# Side-chain recognition between a nanobody and a Clostridium HNH endonuclease

Target, an HNH endonuclease from Clostridium: MLKCQICGKPADKHHIVYRSQGGVDFPLNFKYLCSEHHRGKSGPHKNRKLDLLYKVEMQQKLEKLLYKEFYTLDELVNLLQINKGMLKKLLKEYKLYKEGYRSFDVIYRLMGKKKYTEYMLQEYYDFIGNF

Starting nanobody, numbered sequentially along its chain: EVQLVESGGGVVQPGGSLRLSCAASGFTIGDYAMSWVRQAPGKGPEWVSSITLDGEFALYADSVKGRFTISRDNSKNTLYLQMNSLRPEDTALYYCAKEDPNKPSFEYSSQGTLVTVSS

The two are predicted to dock like this:
């Protein structure tokens, strides 16, 4: 049924932004990974660089999906596949403008109140020369 | 024993293209995120690009974005870097790197592959 996105073996769901990190149940926050690629040495739970890569990937997918500056609640429900009640709760601390919610605020909340950028990877490698 | 062997470097004029390859042995690259890192003369290592295990997502340093393309062929245990529109500032030793969860890993070929971009 669910197949690992890497190897095709039976998989379960991985939350890219963990629930403990403020992550939300919606399709862009999921990867389907077998035991090895989920919780093994080759997975994000034991490989912090890979965990960061998956979060940057999710950030960029959300930015591509929510390319306009503002979105109405109904647009967000449809695009993100998050039920309306939950989305209202998630966004209650963010300003609702005449045009809707600012896409930056929506993405920031969905990423667990953090922004993940490719520069975080560059900073990570900038320390390689110090080893 | 883990080995990564880079190839495809050379001397090229500005605006030219090169394709780097990184052949892996002693481990399965399909189990790891892979990266290209370069070191220009007199400078420390600079991250160039990374690619996820399945090749579906790639990241690039701003200095190379739009010009370089990382790819992988897990069935051949090989990583690639297509470099287009090369500039003198791209002159460097290029290394591929296996992402180790606890430490950066440039332990492979100490040689890398040299790319020289000059008129």
């Amino acid at each position: 049924m669910l197949k690992c996105q890497i190897c095709g073996k039976p998989a379960d769901k991985h939350h890219i932004v963990y629930r403990s990190q403020g992550g939300v149940d919606f399709p862009l926050n999921f990867k389907y990974l077998c035991s090895e690629h989920h919780r093994g040495k080759s997975g994000p739970h034991k490989n912090r660089k890979l965990d960061l890569l998956y979060k940057v990937e999710m950030q960029q997918k959300l930015e591509k999906l929510l390319y306009k500056e503002f979105y109405t609640l109904d647009e967000l429900v449809n695009l993100l596949q998050i039920n309306k009640g939950m989305l209202k709760k998630l966004l209650k601390e963010y300003k609702l403008y005449k045009e809707g919610y600012r896409s930056f605020d929506v993405i920031y909340r969905l990423m667990g109140k953090k922004k993940y950028t490719e520069y975080m990877l560059q900073e990570y490698y900038d320390f390689i020369g110090n080893f | 024993e883990v080995q990564l062997v880079e190839s495809g470097g050379g001397v090229v004029q500005p605006g030219g293209s090169l394709r780097l390859s990184c052949a892996a042995s002693g481990f399965t690259i399909g189990d790891y995120a892979m990266s290209w890192v370069r070191q220009a003369p007199g400078k420390g290592p600079e991250w160039v690009s990374s690619i996820t295990l399945d090749g579906e997502f790639a990241l690039y340093a701003d200095s190379v974005k739009g010009r370089f393309t990382i790819s992988r062929d897990n069935s051949k245990n090989t990583l690639y870097l297509q470099m287009n529109s090369l500039r003198p500032e791209d002159t460097a030793l290029y290394y591929c790197a296996k992402e180790d969860p606890n430490k950066p890993s440039f332990e492979y070929s100490s040689q890398g592959t040299l790319v020289t971009v000059s008129s």

All structures and outcomes here were computed rather than measured, so every verdict on binding is a prediction drawn from a modeled interface.

## 1. Phe57Thr and Glu99Tyr

The first candidate combined Phe57Thr with Glu99Tyr and was a poorer predicted binder than the start. The nanobody's Phe57 had rested against target Val56, Glu57 and Gln60, all helical residues, while its Glu99 formed a salt bridge with target Lys49 and a hydrogen bond to target Tyr125. Threonine offers much less nonpolar surface, and tyrosine lacks the negative charge, so either mutation could have been costly. The candidate could not be placed reliably on the target, and the start remained the running best.

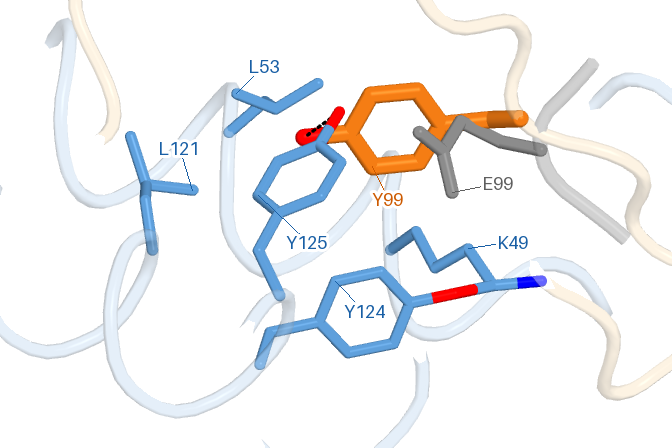
Glu99Tyr with target Lys49, Leu53, Leu121, Tyr124 and Tyr125, showing the old side chain in gray, the new one in orange and the target residues in blue. Each close-up shows one of several predicted models, with close polar atoms joined by dashes; the description keeps to bonds found in a majority of the models.

## 2. Ser50Gly

With Ser50Gly, computed binding went down. Binder Ser50 had only grazed target Leu53, and the glycine variant gave no trustworthy binding geometry. So slight a contact hardly explained the loss, although glycine may have loosened the nanobody strand beneath the interface. Serine was retained.

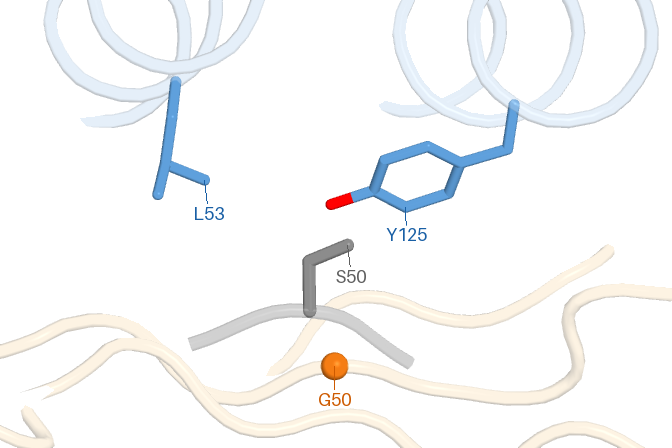
Ser50Gly beside target Leu53 and Tyr125.

## 3. Leu53Pro

Leu53Pro was far superior by the score and became the running best. At binder position 53, in the second binding loop, leucine and proline both lay against target Ile6 and Leu50. New contacts appeared elsewhere, between binder Tyr32 and target Ser42 and between binder Pro101 and target Lys41. Proline restricts the backbone while remaining nonpolar, so it plausibly held the loop in a favorable shape without giving up the hydrophobic patch.

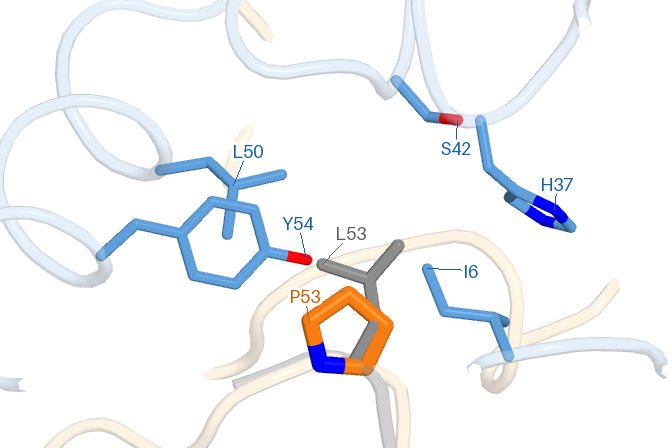
Leu53Pro among target Ile6, His37, Ser42, Leu50 and Tyr54.

## 4. Ser35Leu

The predicted effect of Ser35Leu was neutral. Binder Ser35 had hydrogen-bonded to target Tyr125, and leucine replaced that bond with nonpolar contact to the same residue. Binder Trp47 reached target Phe131, but binder Ser50 and Pro101 lost touch with target Leu53 and Lys41, respectively. These exchanges may have canceled out, and the mutation was not carried forward.

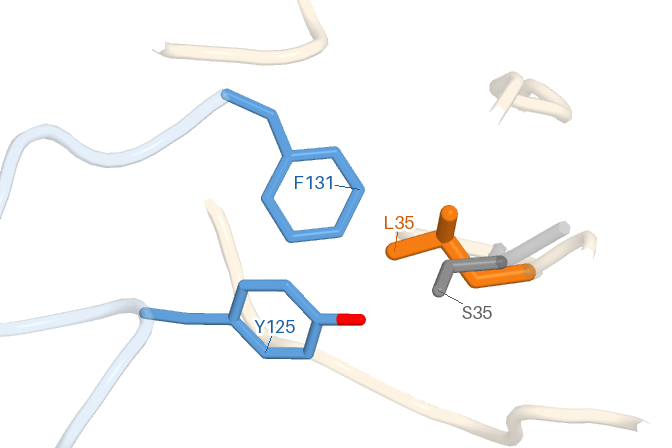
Ser35Leu with target Tyr125 and Phe131.

## 5. Leu59Trp

Computed binding went down sharply with Leu59Trp. Binder Leu59 had nestled among target Leu53, Val56, Glu118 and Leu121, bridging two helical segments. No dependable pose emerged for the tryptophan variant, but a reasonable inference is that its rigid indole was too large for a space that suited leucine. The running best kept Leu59.

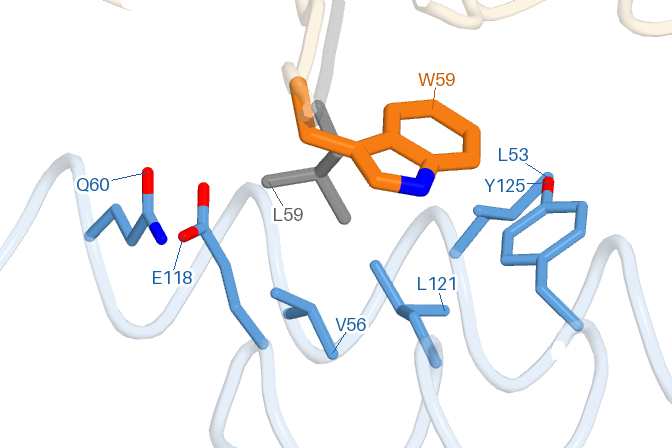
Leu59Trp amid target Leu53, Val56, Gln60, Glu118, Leu121 and Tyr125.

## 6. Phe106Tyr

Phe106Tyr left computed binding essentially unchanged. The binder's phenylalanine had leaned on target Phe131, at the end of the chain, and tyrosine preserved that contact while also meeting target Asn130. The shared aromatic ring appeared sufficient, with little to gain from a hydroxyl. Phe106 stayed.

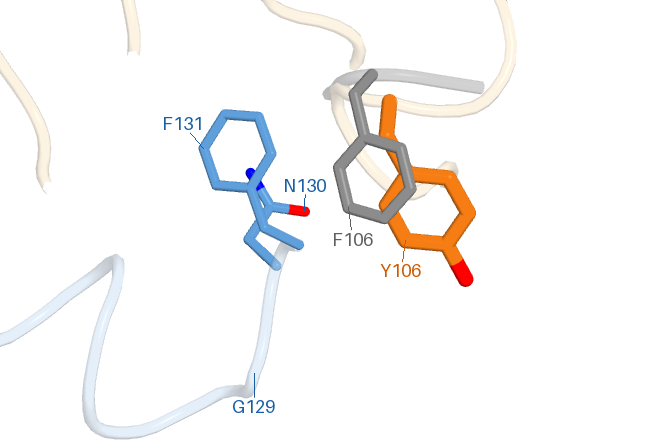
Phe106Tyr near target Gly129, Asn130 and Phe131.

## 7. Ala33Ile and Ser105Gly

Together, Ala33Ile and Ser105Gly produced a much better predicted binder, and both entered the running best. Binder Ala33, in the first binding loop, had scarcely reached target Leu50 and Leu53, whereas isoleucine pressed against both and against target Lys49. Binder Ser105 gave up a hydrogen bond to that lysine, leaving a glycine that only brushed target Lys49 and Phe127.

The nanobody also shifted. Its Asp54 gained a salt bridge with target Lys31 and contact with target Gln5, while its Ser35 lost the bond to target Tyr125. At target Ser42, binder Asp31 exchanged a backbone hydrogen bond for packing, and binder Tyr32 lost contact. Fuller coverage of the helix's nonpolar face is an attractive explanation for the gain, but neither mutation was tested alone.

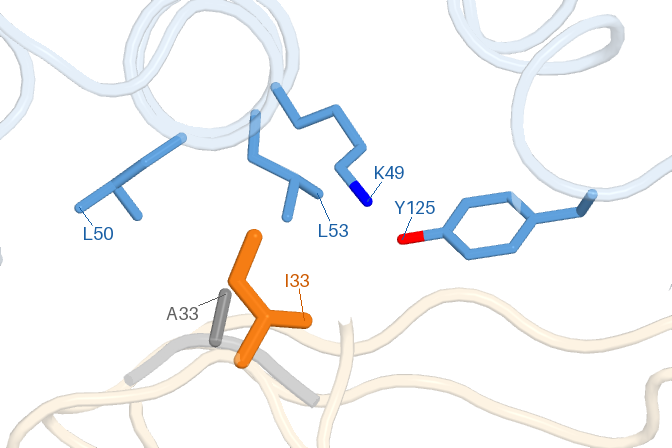
Ala33Ile facing target Lys49, Leu50, Leu53 and Tyr125.

## 8. Ser35Trp

By the score, Ser35Trp was level with the running best. Binder Ser35 now had no persistent partner, and tryptophan extended to target Tyr125 and Ile128. However, binder Glu99 lost its hydrogen bond to Tyr125 and formed one with target Asn47, and binder Phe106 also parted from Tyr125. The large ring seemed to rearrange interactions without adding net value, and it was not adopted.

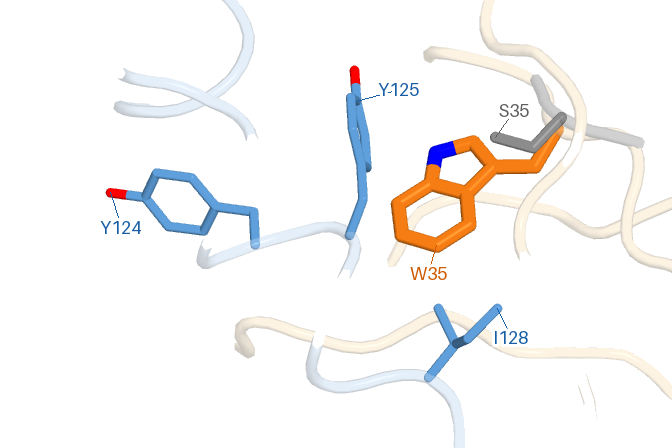
Ser35Trp alongside target Tyr124, Tyr125 and Ile128.

## 9. Gly30Ala and Glu99Asp

Pairing Gly30Ala with Glu99Asp made no appreciable difference to computed binding. Binder position 30 remained at the fringe of target Ile6 and His37. The shorter acid at binder position 99 kept the salt bridge with target Lys49 and hydrogen-bonded to target Asn47 instead of Tyr125. Conserving the charge pair probably made the change tolerable. Neither mutation was kept.

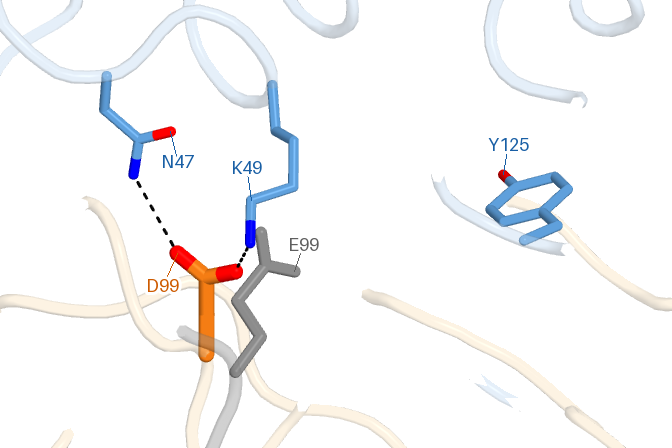
Glu99Asp with target Asn47, Lys49 and Tyr125.

## 10. Asp31Gly and Ile33Thr

The candidate carrying Asp31Gly and Ile33Thr was inferior by the score and was set aside. Glycine removed the binder's hydrogen bond to target His37, leaving a backbone bond to target Ser42. Threonine only skimmed target Leu50, Leu53 and Tyr125, where isoleucine had fitted against Lys49 and both leucines. Binder Tyr32 and Pro101 picked up contact with target Ser42, evidently without compensating. The lost polar bond, the reduced hydrophobic coverage or both could have been responsible.

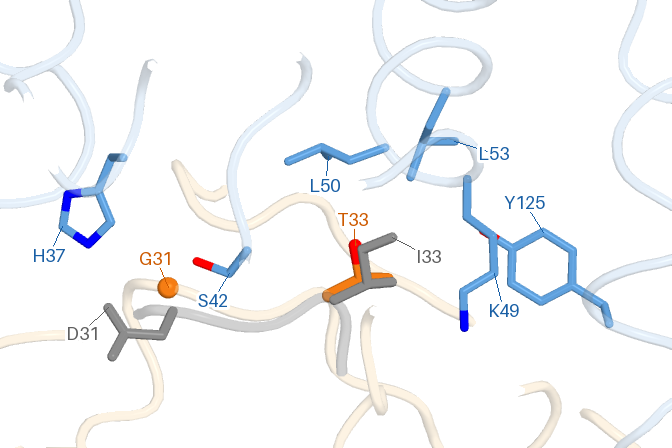
Ile33Thr and Asp31Gly with target His37, Ser42, Lys49, Leu50, Leu53 and Tyr125.

## 11. Glu99Asp and Lys103Arg

Glu99Asp with Lys103Arg gave an equivalent predicted binder, so the running best stood. Binder Asp99 again paired with target Lys49 and traded target Tyr125 for Asn47. Binder residue 103 bonded to Lys49 through its backbone, which lysine and arginine provide equally, and this probably explained why the exchange mattered little.

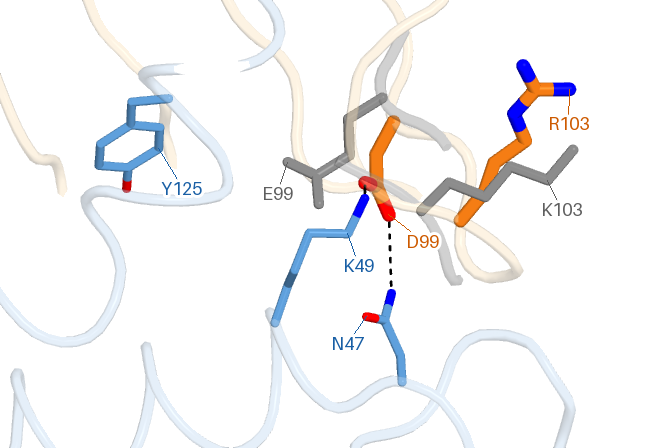
Glu99Asp and Lys103Arg near target Asn47, Lys49 and Tyr125.

## 12. Ile33Asp and Asp54Leu

Ile33Asp and Asp54Leu had a negative predicted effect and were dropped. In a shifted pose, binder Asp33 still touched target Leu50 and Leu53, hydrogen-bonded to target Asn47 and formed a salt bridge with target Lys49. Binder Ser35 gained hydrogen bonds to target Lys49 and Tyr125, but binder Glu99 lost its links to both. Meanwhile, binder Leu54 retained target Ile6 but gave up Gln5 and the salt bridge with Lys31.

The new charge pair thus came at the expense of existing ones. Placing a carboxylate against leucines may also have carried a desolvation cost, although the two mutations could not be judged separately.

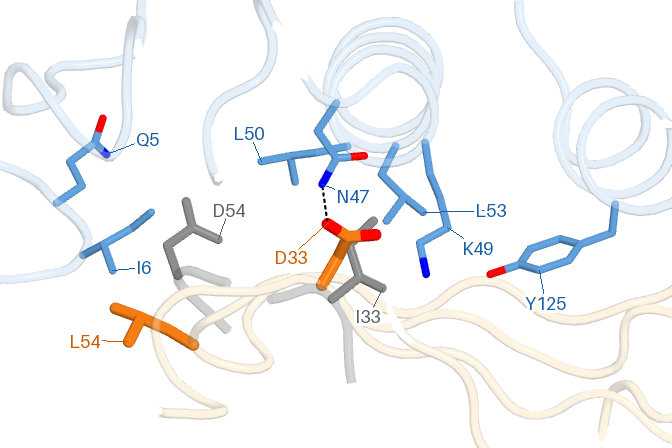
Ile33Asp and Asp54Leu with target Gln5, Ile6, Asn47, Lys49, Leu50, Leu53 and Tyr125.

## 13. Ser35Val and Phe57Tyr

Combining Ser35Val and Phe57Tyr sent computed binding down. Neither serine nor valine at binder position 35 made lasting contact. Binder Tyr57 covered target Leu53, Val56, Glu57 and Gln60 as phenylalanine had, and added hydrogen bonds to target Gln60 and Glu118. The contacts therefore did not explain the decline. Partial burial of the hydroxyl, or an effect of valine within the nanobody, may have contributed. Both mutations were discarded.

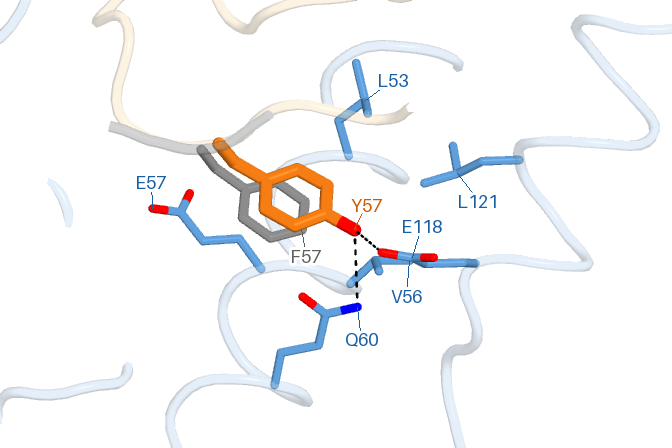
Phe57Tyr against target Leu53, Val56, Glu57, Gln60, Glu118 and Leu121.

## 14. Pro53Phe and Asp54Val

Pro53Phe with Asp54Val made a far poorer predicted binder, leaving the running best in place. Binder Phe53 still met target Ile6 and Leu50, but binder Val54 lost the salt bridge with target Lys31 and hardly reached Gln5 or Ile6. The pose moved, separating binder Asp31 from target His37 and Ser42, and binder Ile33 from target Lys49. It also brought binder Asp62 near the similarly charged target Glu118. Removing both the proline's constraint and the neighboring charge may have unsettled the wider interface.

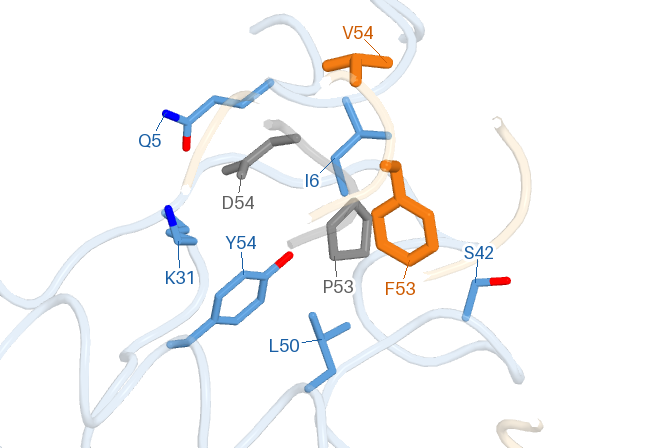
Pro53Phe and Asp54Val among target Gln5, Ile6, Lys31, Ser42, Leu50 and Tyr54.

## 15. Glu99Asp

With Glu99Asp alone, computed binding held steady. The salt bridge to target Lys49 survived, and the hydrogen bond again moved from target Tyr125 to Asn47. The isolated mutation supported the inference that either acid could serve at this binder position. Glu99 was retained.

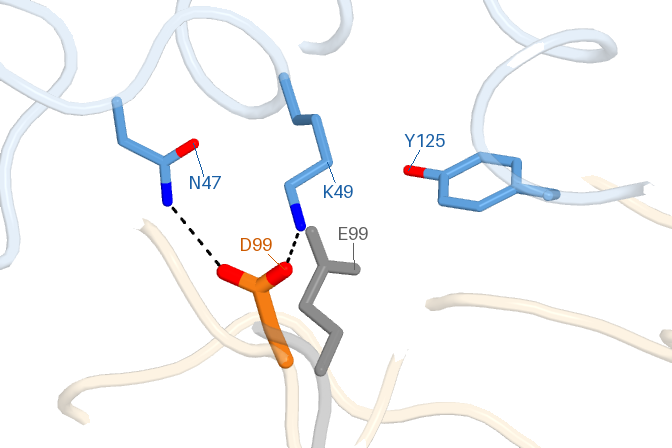
Glu99Asp beside target Asn47, Lys49 and Tyr125.

## 16. Asp100Tyr

Computed binding went up with Asp100Tyr, which joined the running best. Binder residue 100 made the same backbone hydrogen bond to target Lys49 before and after, so the contact changes lay elsewhere. Binder Pro101 gained a backbone-to-backbone bond with Lys49, binder Pro104 met target Tyr124, and binder Thr52 met target Leu50. In exchange, binder Asp54 left target Ile6, and binder Phe106 left target Tyr125 and Ile128. Tyrosine may have acted indirectly, favoring a shape of the third binding loop that better matched the target.

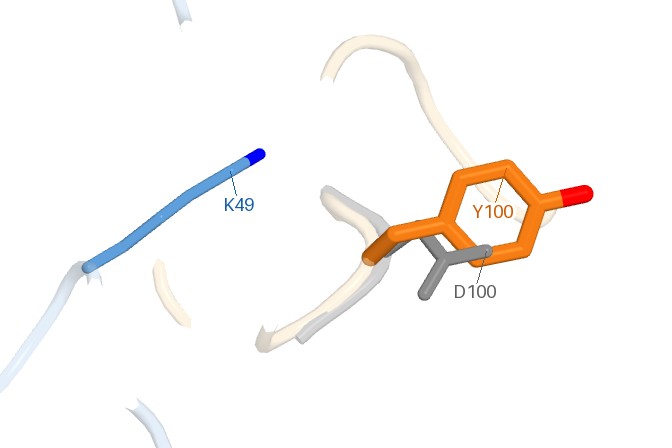
Asp100Tyr next to target Lys49.

## 17. Asp31Lys

Asp31Lys proved inferior by the score and was not kept. Binder Asp31 had hydrogen-bonded to target His37 and rested against Ser42, whereas lysine made only glancing contact with these residues and target Glu36. No salt bridge formed with that glutamate. The short hydrogen-bond acceptor apparently suited this site better than a long, flexible cation.

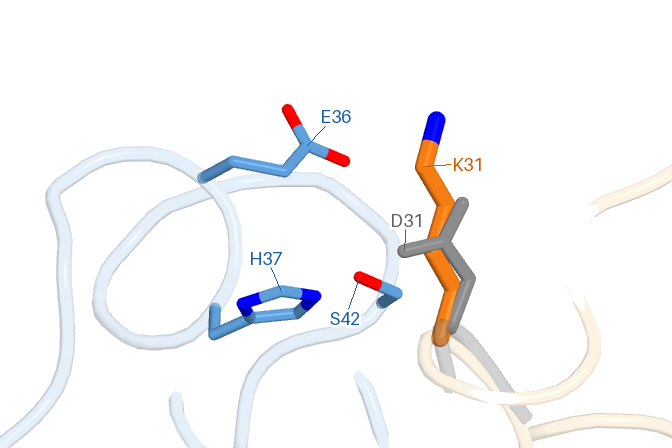
Asp31Lys with target Glu36, His37 and Ser42.

## 18. Phe57Arg

For Phe57Arg, the predicted effect was strongly negative. The binder's arginine kept contact with target Glu57, hydrogen-bonded to Gln60 and formed a salt bridge with Glu118, while binder Pro101 gained a backbone bond with target Arg48. Yet the phenyl ring's contacts with target Leu53 and Val56 disappeared. Covering that nonpolar surface seemed to be worth more than the added polar interactions, and Phe57 stayed.

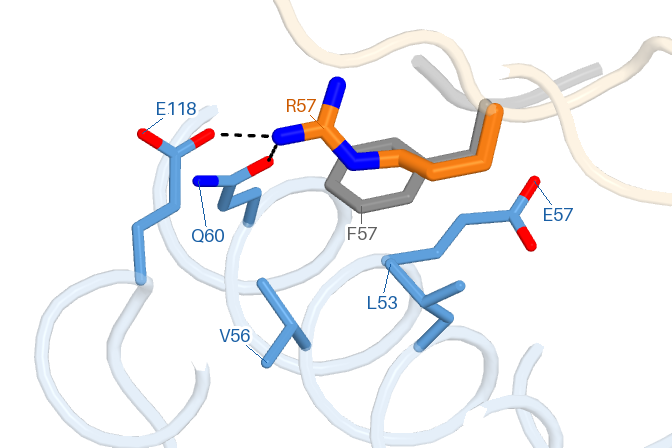
Phe57Arg facing target Leu53, Val56, Glu57, Gln60 and Glu118.

## The best design and what the target favors

Candidate 16 was the best overall and a far better predicted binder than the start. It carried Ala33Ile, Leu53Pro, Asp100Tyr and Ser105Gly, and its interface was modeled with confidence.

Final sequence: EVQLVESGGGVVQPGGSLRLSCAASGFTIGDYIMSWVRQAPGKGPEWVSSITPDGEFALYADSVKGRFTISRDNSKNTLYLQMNSLRPEDTALYYCAKEYPNKPGFEYSSQGTLVTVSS

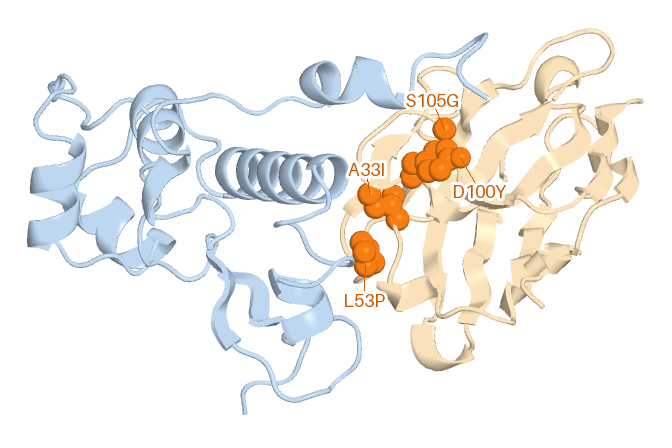
The whole final complex, with the target in pale blue, the binder in pale orange and the side chains that differ from the start as orange spheres.

The predictions favored a closely fitted nonpolar surface over the target helix bearing Leu50, Leu53 and Val56. On the binder, this meant proline at 53, phenylalanine at 57, leucine at 59 and isoleucine at 33, the last introduced together with Gly105. Binder Trp47 and Phe106 provided further aromatic contact at target Phe131.

Around this core, the models favored binder acids with specific target partners: Asp31 for His37, Asp54 for Lys31, and glutamate or aspartate at 99 for Lys49. They preferred tyrosine to aspartate at binder position 100, in a loop that held target Lys49 through backbone bonds. Larger side chains at binder positions 35 and 106 brought no predicted gain.

The binder changes to avoid, on these predictions, were tryptophan at 59, glycine at 50, lysine at 31 and arginine at 57, along with combinations that made 33 or 57 more polar or removed the acid at 54. Additional hydrogen bonds and salt bridges did not raise computed binding when they came at the cost of nonpolar fit or an established charge pair.